Interviewer: A phenylalanine stands out on an acidic, proline-rich loop of our target, the DNA mismatch repair protein MutS from Acidobacteriota. The binder is a 77-residue miniprotein.

The target sequence is MTASEDDDFDPNDPFPDPVEIEITDVFDLHTIPPRQVKAVVEEYLLEARARGFTSVRIIHGKGIGVQRDLVRSILARTSWVLSWTDAPPDAGGLGATIVHLDNTMD

The starting design is QENEEYEFLVKAEGHIFLFSESQVAKMGPDAARIIAKLRKSGGRYKFSKKEKELIRKNMKKYAKKYLKRKWRKRLAQ

Predicted structure:
């Protein structure tokens, strides 16, 4: 008896793609439905800290600053966020925020 | 829209995934039954701990399937 779990994809019943966010030290919001941005940013920050990142870059876009302000309001309420700044020009400038995390596990 | 298009967040395979309630309903008969309760209540149904765990388990399974499909597509190109 042998089961091939890896080949159980059904091409006749295609499953719609979910929204997927890889956890790295760069997080781009462009794929996130606007209504989910708060929840995803909060979860991302927890995962980034758990993985030991001390600095992450959140790309939120320039626009009129709605997403930037949302991100920064979350940062201000997060006790283990040490600081944040605008990204340097080669890393997104005003369209991104660099966040410094306290990842001491104690 | 929050009442009818509830979205589920799960951490799996080193990623964060968002699945819609329609996607969760397609994951199996138990998941479909749980989503039907949510829809019938107009979004007011509170999932039990057991139901939350079942949904999360299904979402993790489907996140793995999605990544394997994505990998196969990249390989086929």
């Amino acid at each position: 008896m042998t089961a091939s779990e890896d080949d159980d994809f059904d091409p006749n019943d295609p499953f719609p793609d979910p929204v997927e966010i890889e956890i790295t030290d760069v997080f781009d919001l462009h794929t996130i439905p606007p209504r989910q941005v708060k929840a995803v940013v909060e979860e991302y920050l927890l995962e980034a800290r758990a993985r030991g990142f001390t600095s992450v870059r959140i790309i939120h876009g320039k626009g009129i600053g709605v997403q930037r302000d949302l991100v920064r309001s979350i940062l201000a309420r997060t006790s283990w966020v040490l600081s944040w700044t605008d990204a340097p020009p080669d890393a997104g400038g005003l369209g991104a925020t660099i966040v410094h995390l306290d990842n001491t596990m104690d | 829209q929050e009442n009818e298009e509830y979205e589920f967040l799960v951490k799996a395979e080193g990623h964060i995934f968002l699945f819609s309630e329609s996607q969760v309903a397609k994951m199996g008969p138990d998941a479909a039954r749980i989503i039907a309760k949510l829809r019938k209540s107009g979004g007011r149904y509170k999932f039990s701990k057991k139901e939350k765990e079942l949904i999360r388990k299904n979402m993790k399974k489907y996140a793995k399937k999605y990544l394997k499909r994505k990998w196969r597509k990249r390989l086929a190109q």

How do they meet?

Designer: That residue, target Phe15, is surrounded by side chains from the binder's helices and second strand. The same strand pairs with target Val19 and Ile21, while the first strand lies against a target helix. Every structure and binding effect here is computed, and however believable, none is measured.

Interviewer: Take F17E with L67K. Binder Phe17 rests on target Pro18 and Glu20, and Leu67 just grazes that glutamate.

Designer: The predicted loss is large, with no reliable binding position. A negative charge beside target Glu20 is a plausible cause, though the lysine may contribute.

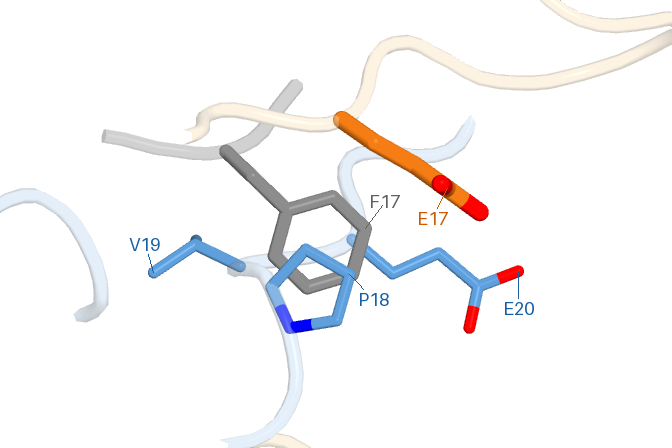
F17E near target Pro18, Val19 and Glu20, with the old side chain gray, the new one orange and target residues blue. These views use one predicted model apiece and draw its polar contacts as dashes; the discussion ignores those that don't recur across predictions.

Interviewer: What about R72L? This arginine, on the binder's third helix, only brushes target Phe9.

Designer: No real change is expected, so the starting design remains the current lead. The leucine makes no lasting contact, and the arginine probably added little.

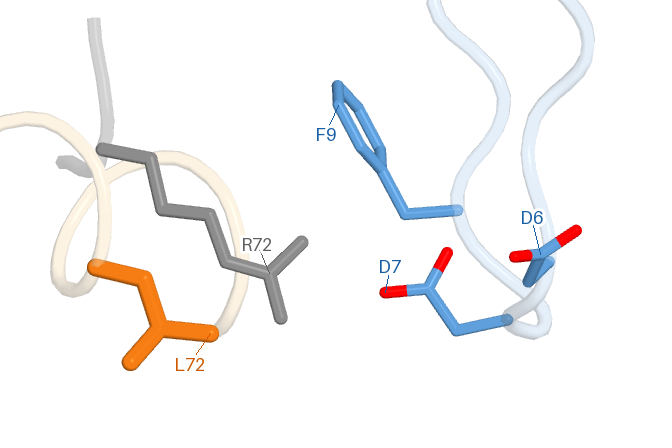
R72L with target Asp6, Asp7 and Phe9.

Interviewer: K26E reverses a charge on the first helix, where the lysine leans on target Phe15.

Designer: Predicted binding is about the same. The glutamate merely skims target Pro16, which suggests the lysine's contact is dispensable.

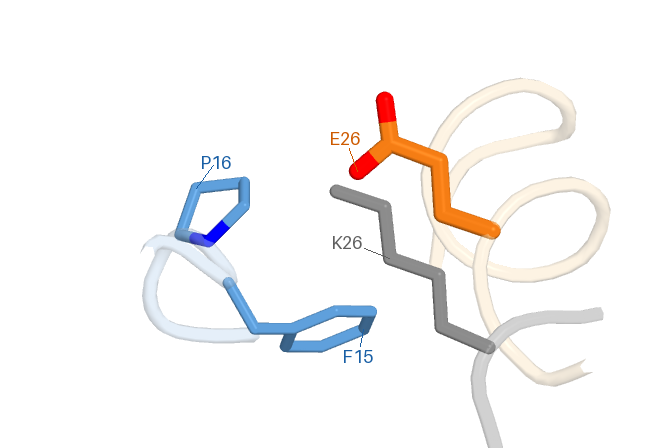
K26E beside target Phe15 and Pro16.

Interviewer: And Q1N with F17V? Gln1 hardly reaches target Arg35, while Phe17 covers target Pro18 and Glu20.

Designer: The mutant is expected to bind about as well. Asn1 has no stable contact, and Val17 keeps only the proline. Nearby contacts shift, and the hydrogen bond from binder Gly14 to target Arg51 goes. A smaller nonpolar side chain seems tolerable here.

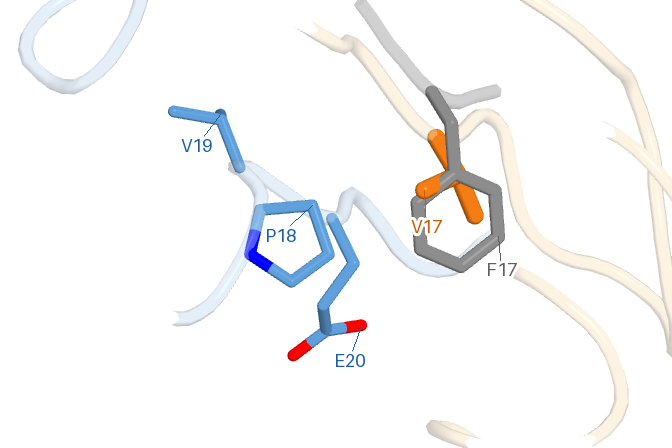
F17V with target Pro18, Val19 and Glu20.

Interviewer: Consider L18R with F19L. Binder Leu18 pairs its backbone with target Val19 and touches Val19, Gln36 and Val40. Binder Phe19 sits against target Phe15 and Pro18.

Designer: This is expected to be a far weaker binder, and it has no dependable placement. Charge among valines is probably costly, but losing the aromatic ring could matter too.

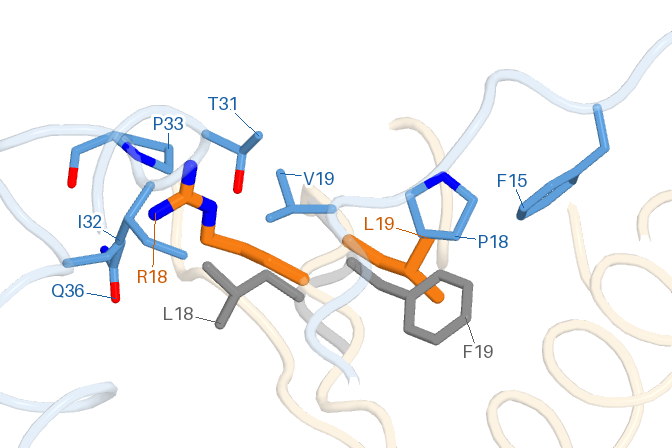
L18R and F19L laid onto the earlier design's pose, with target residues including Phe15, Pro18, Val19 and Gln36.

Interviewer: Suppose F19L comes with I16W instead. Binder Ile16 pairs with the backbone of target Ile21 and nestles among Ile21, Ile23, Glu43 and Tyr44.

Designer: Together they are expected to hurt badly, leaving the complex uncertain. Tryptophan may be too bulky for that groove, although F19L again prevents a clean attribution.

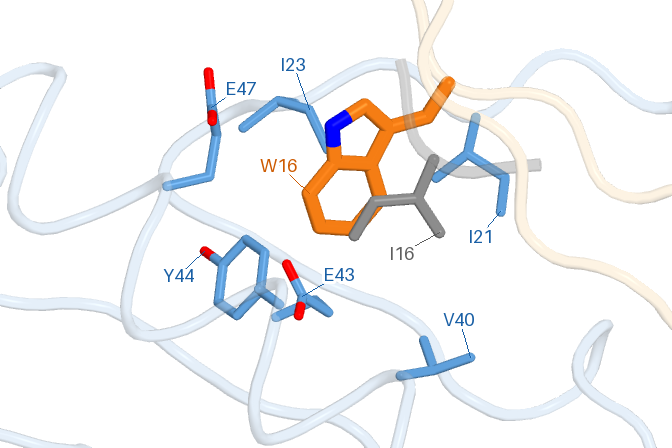
I16W among target Ile21, Ile23, Val40, Glu43, Tyr44 and Glu47.

Interviewer: How does L18F fare alone, replacing the leucine against target Val19, Gln36 and Val40?

Designer: It brings a large predicted loss and no convincing docking. Phenylalanine is hydrophobic too, so shape is the likely problem: a rigid ring may not fit where a branched chain does.

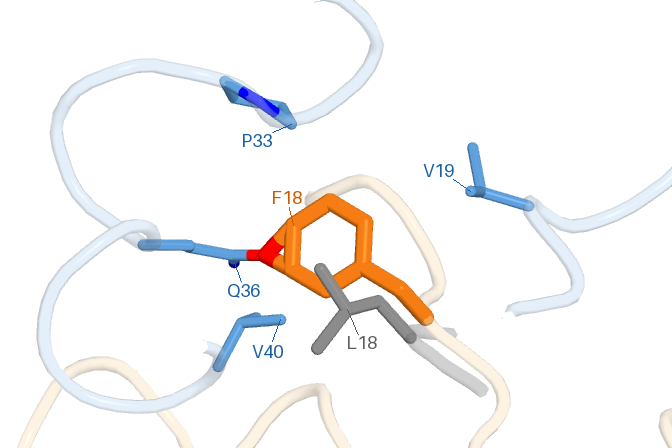
L18F with target Val19, Pro33, Gln36 and Val40.

Interviewer: G14I changes the loop before the second strand, where the glycine's backbone hydrogen-bonds to target Arg51.

Designer: Expect a much weaker binder, whose position cannot be trusted. Glycine allows backbone angles that are difficult for other residues, especially beta-branched isoleucine, and this loop may need them.

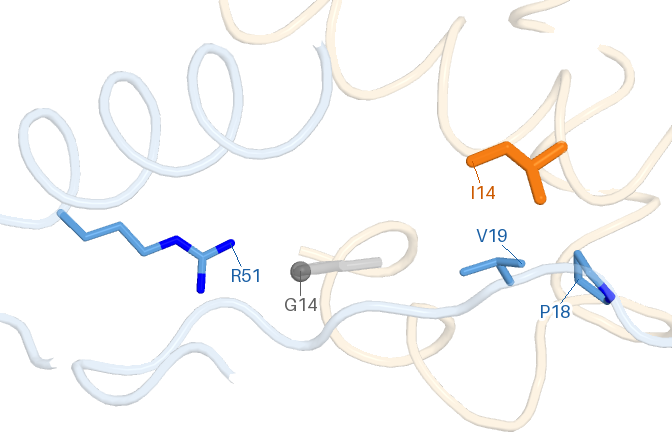
G14I laid onto the earlier design's pose, with target Pro18, Val19 and Arg51.

Interviewer: F17R puts a positive charge where the ring meets target Pro18 and Glu20. What happens?

Designer: It is expected to hurt severely, and no credible binding arrangement emerges. Since the glutamate mutant also suffers and the valine mutant holds up, nonpolar contact with the proline probably matters more than matching the neighboring charge.

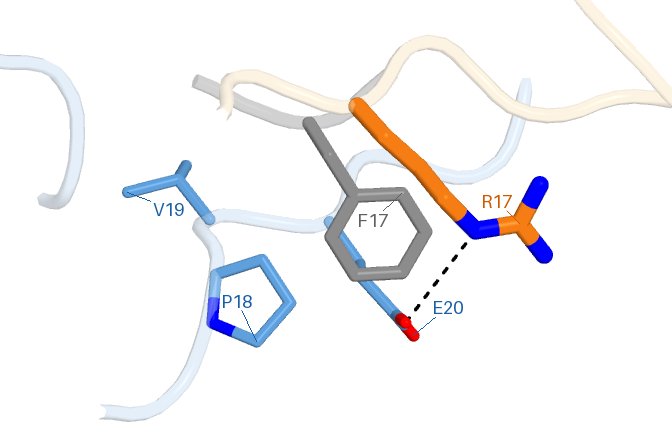
F17R beside target Pro18, Val19 and Glu20.

Interviewer: Now E2D with I16Q. Binder Glu2 has no regular partner, and Ile16 occupies the groove by target Ile21 and Ile23.

Designer: The pair gives a large predicted loss, with the binder's placement unresolved. I suspect the glutamine, which brings a polar amide into hydrophobic surroundings, but it is not tested alone.

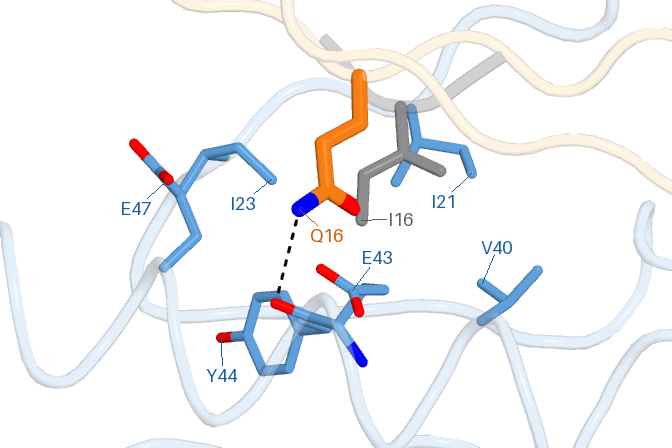
I16Q with target Ile21, Ile23, Val40, Glu43, Tyr44 and Glu47.

Interviewer: What does M27F do? The methionine, on the first helix, touches target Phe15.

Designer: The predicted effect is neutral. The new ring makes no persistent contact with the target, so the methionine's contribution seems modest. The starting design is still the current lead.

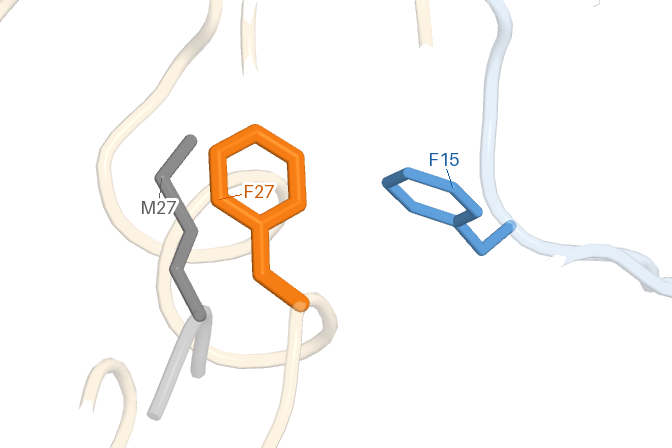
M27F near target Phe15.

Interviewer: On the binder's first strand, Glu7 lies against target Gln36. What about E7H?

Designer: That is expected to help, and the mutant becomes the current lead. His7 keeps target Gln36 and adds Pro33. Elsewhere, the backbone of binder Glu4 gains a hydrogen bond to target Arg35, and Leu18 reaches target Ile32. A ring probably suits the proline's surface, and shedding negative charge may help against so acidic a target.

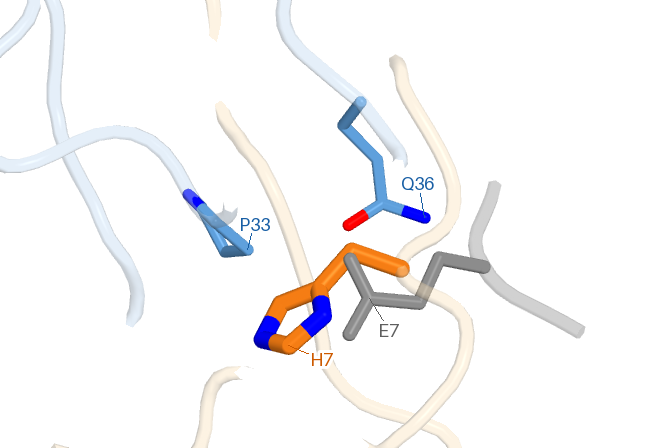
E7H with target Pro33 and Gln36.

Interviewer: With that carried forward, F19Y adds a hydroxyl to the ring touching target Phe15 and Pro18.

Designer: Neither gain nor loss is predicted, and it is not kept. Tyrosine preserves both contacts, so the ring apparently does the work.

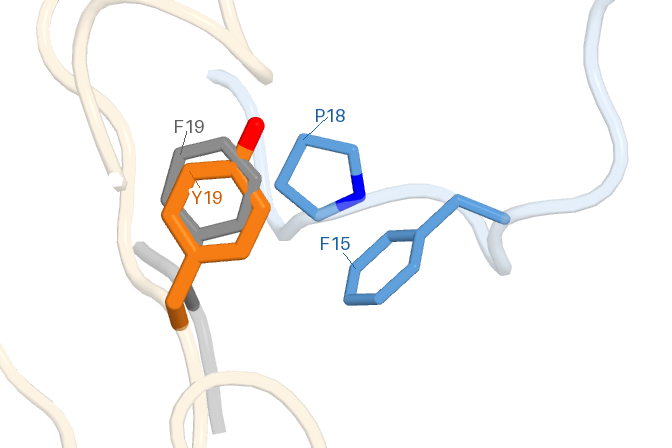
F19Y against target Phe15 and Pro18.

Interviewer: Take Y6T with F17V. Binder Tyr6 lightly brushes target Arg35 and Gln36, and Phe17 lies over target Pro18 and Glu20.

Designer: This is expected to be a weaker binder. Thr6 has no consistent contact, while Val17 keeps both partners. Binder Gly14 gains backbone pairing with target Ile23 but loses Arg51, and the bond from binder Glu4 to target Arg35 disappears. F17V was tolerated earlier, so Y6T may be responsible, but the background differs too.

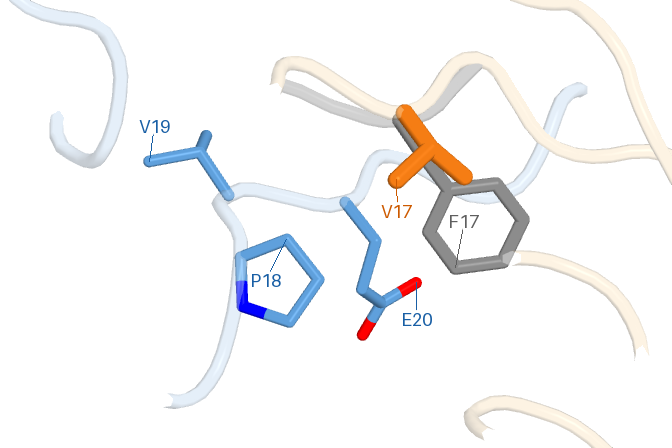
F17V near target Pro18, Val19 and Glu20.

Interviewer: And I16Q with R69S? Ile16 fills the groove at target Ile21, and binder Arg69 forms a salt bridge with target Asp17.

Designer: A far weaker binder is expected, with no well-defined complex. Serine cannot make that bridge, but both I16Q mutants fare badly, which points toward the groove needing a nonpolar occupant.

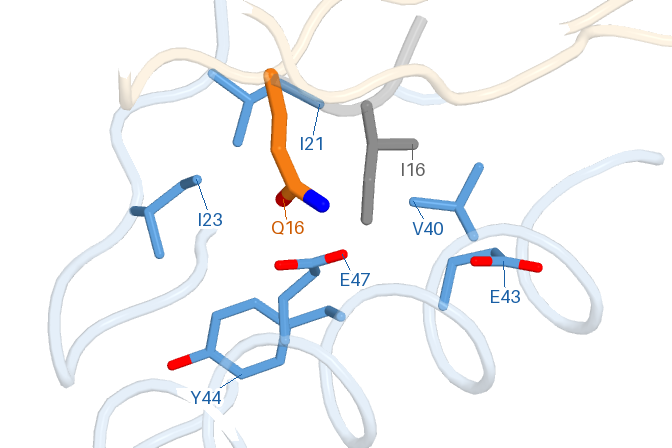
I16Q amid target Ile21, Ile23, Val40, Glu43, Tyr44 and Glu47.

Interviewer: M27I and Y62Q replace helix residues that both touch target Phe15. How do they do?

Designer: They amount to a predicted loss. Both new side chains still reach Phe15. Binder Lys70 gains a salt bridge to target Glu22, while His15 stops packing against target Glu20. Glutamine may cover Phe15 less well than tyrosine, but the contacts don't settle the cause.

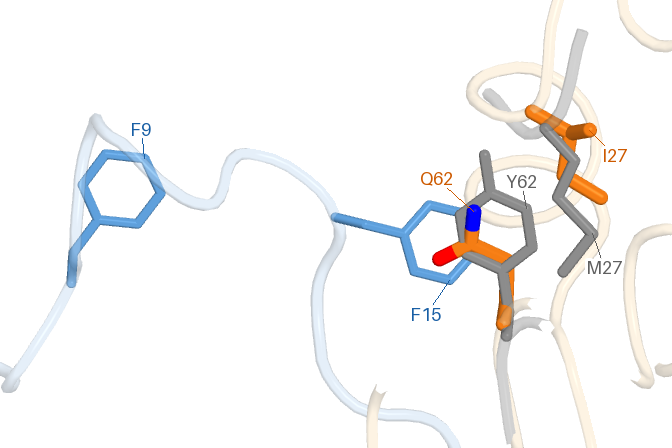
Y62Q and M27I with target Phe9 and Phe15.

Interviewer: What of L9M with K61R? Binder Leu9 lies on target Ala39, Val40 and Glu43, and Lys61 has no steady partner.

Designer: This mutant is expected to be a stronger binder, so it becomes the current lead, keeping E7H. Met9 touches the same residues, and Arg61 still makes no sustained contact. Flexible methionine might fit the helix better, but the contacts don't explain the gain, and neither replacement can take sole credit.

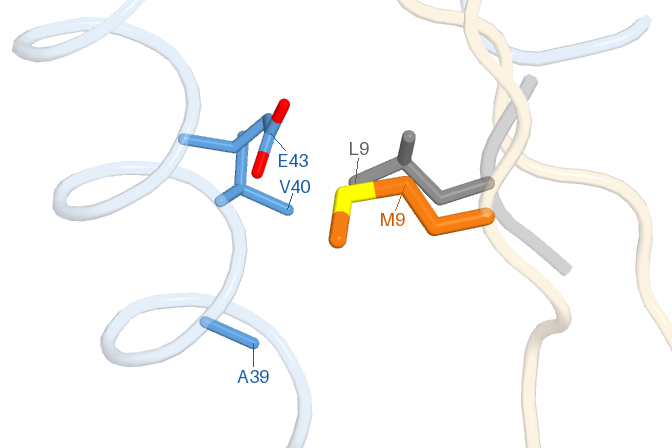
L9M against target Ala39, Val40 and Glu43.

Interviewer: E53A removes a charge on the third helix, at a position with no regular target contact.

Designer: Predicted binding is essentially unchanged, and the current lead stays. Alanine also keeps clear of the target, and it generally suits helices.

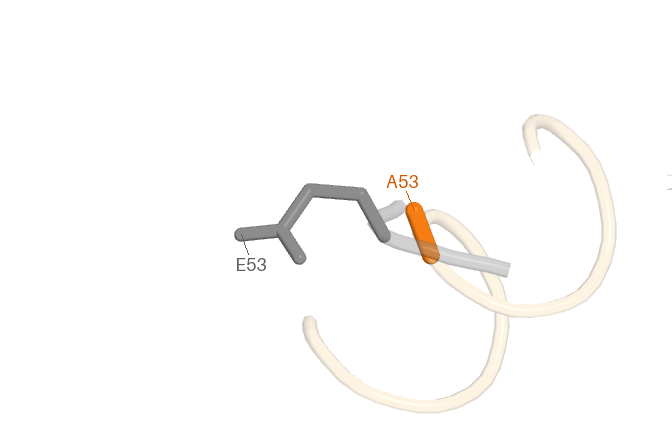
E53A, with no target residue close enough to draw.

Interviewer: What about G14Q, at the glycine whose backbone bonds to target Arg51?

Designer: It is expected to hurt, though less than isoleucine there. Gln14 hydrogen-bonds to Arg51, rests against it and pairs with the backbone of target Ile23. However, binder Glu4 loses its bond to target Arg35, and Leu18 loses target Ile32. A side chain here may shift the loop and strands, outweighing the local additions.

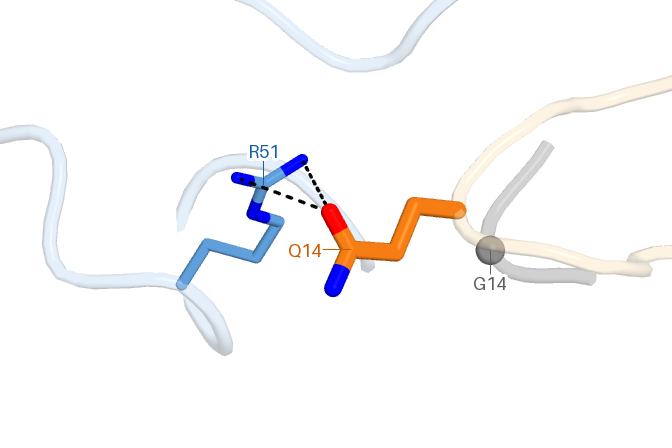
G14Q beside target Arg51.

Interviewer: Which design is best overall?

Designer: The one carrying E7H, L9M and K61R, expected to be a far stronger binder than the start, with a confidently modelled interface.

Its sequence is QENEEYHFMVKAEGHIFLFSESQVAKMGPDAARIIAKLRKSGGRYKFSKKEKELIRKNMKRYAKKYLKRKWRKRLAQ

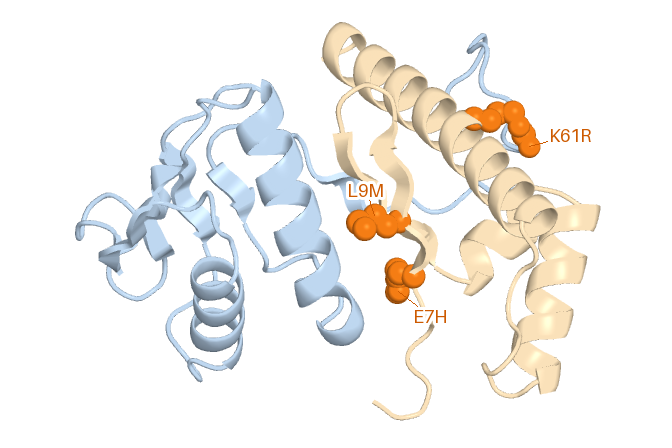
The final complex, with the target pale blue, the binder pale orange and side chains that differ from the start as orange spheres.

Interviewer: So what does this target want from a binder?

Designer: The predictions favor a strand paired with target Val19 and Ile21, carrying well-fitted nonpolar side chains: isoleucine at binder position 16, phenylalanine at 17 and leucine at 18, preceded by glycine at 14. Around target Phe15 they favor phenylalanine or tyrosine at binder position 19, and keeping Tyr62. Toward the target helix, they favor histidine at 7 and methionine at 9, the latter assessed only alongside Arg61.

The best model also keeps salt bridges from binder Lys11, Lys65, Arg69 and Lys70 to the target's acidic residues, though their individual worth is untested. The predictions argue against charge at binder positions 17 and 18, bulky rings at 16 and 18, a polar residue at 16, and replacing Gly14.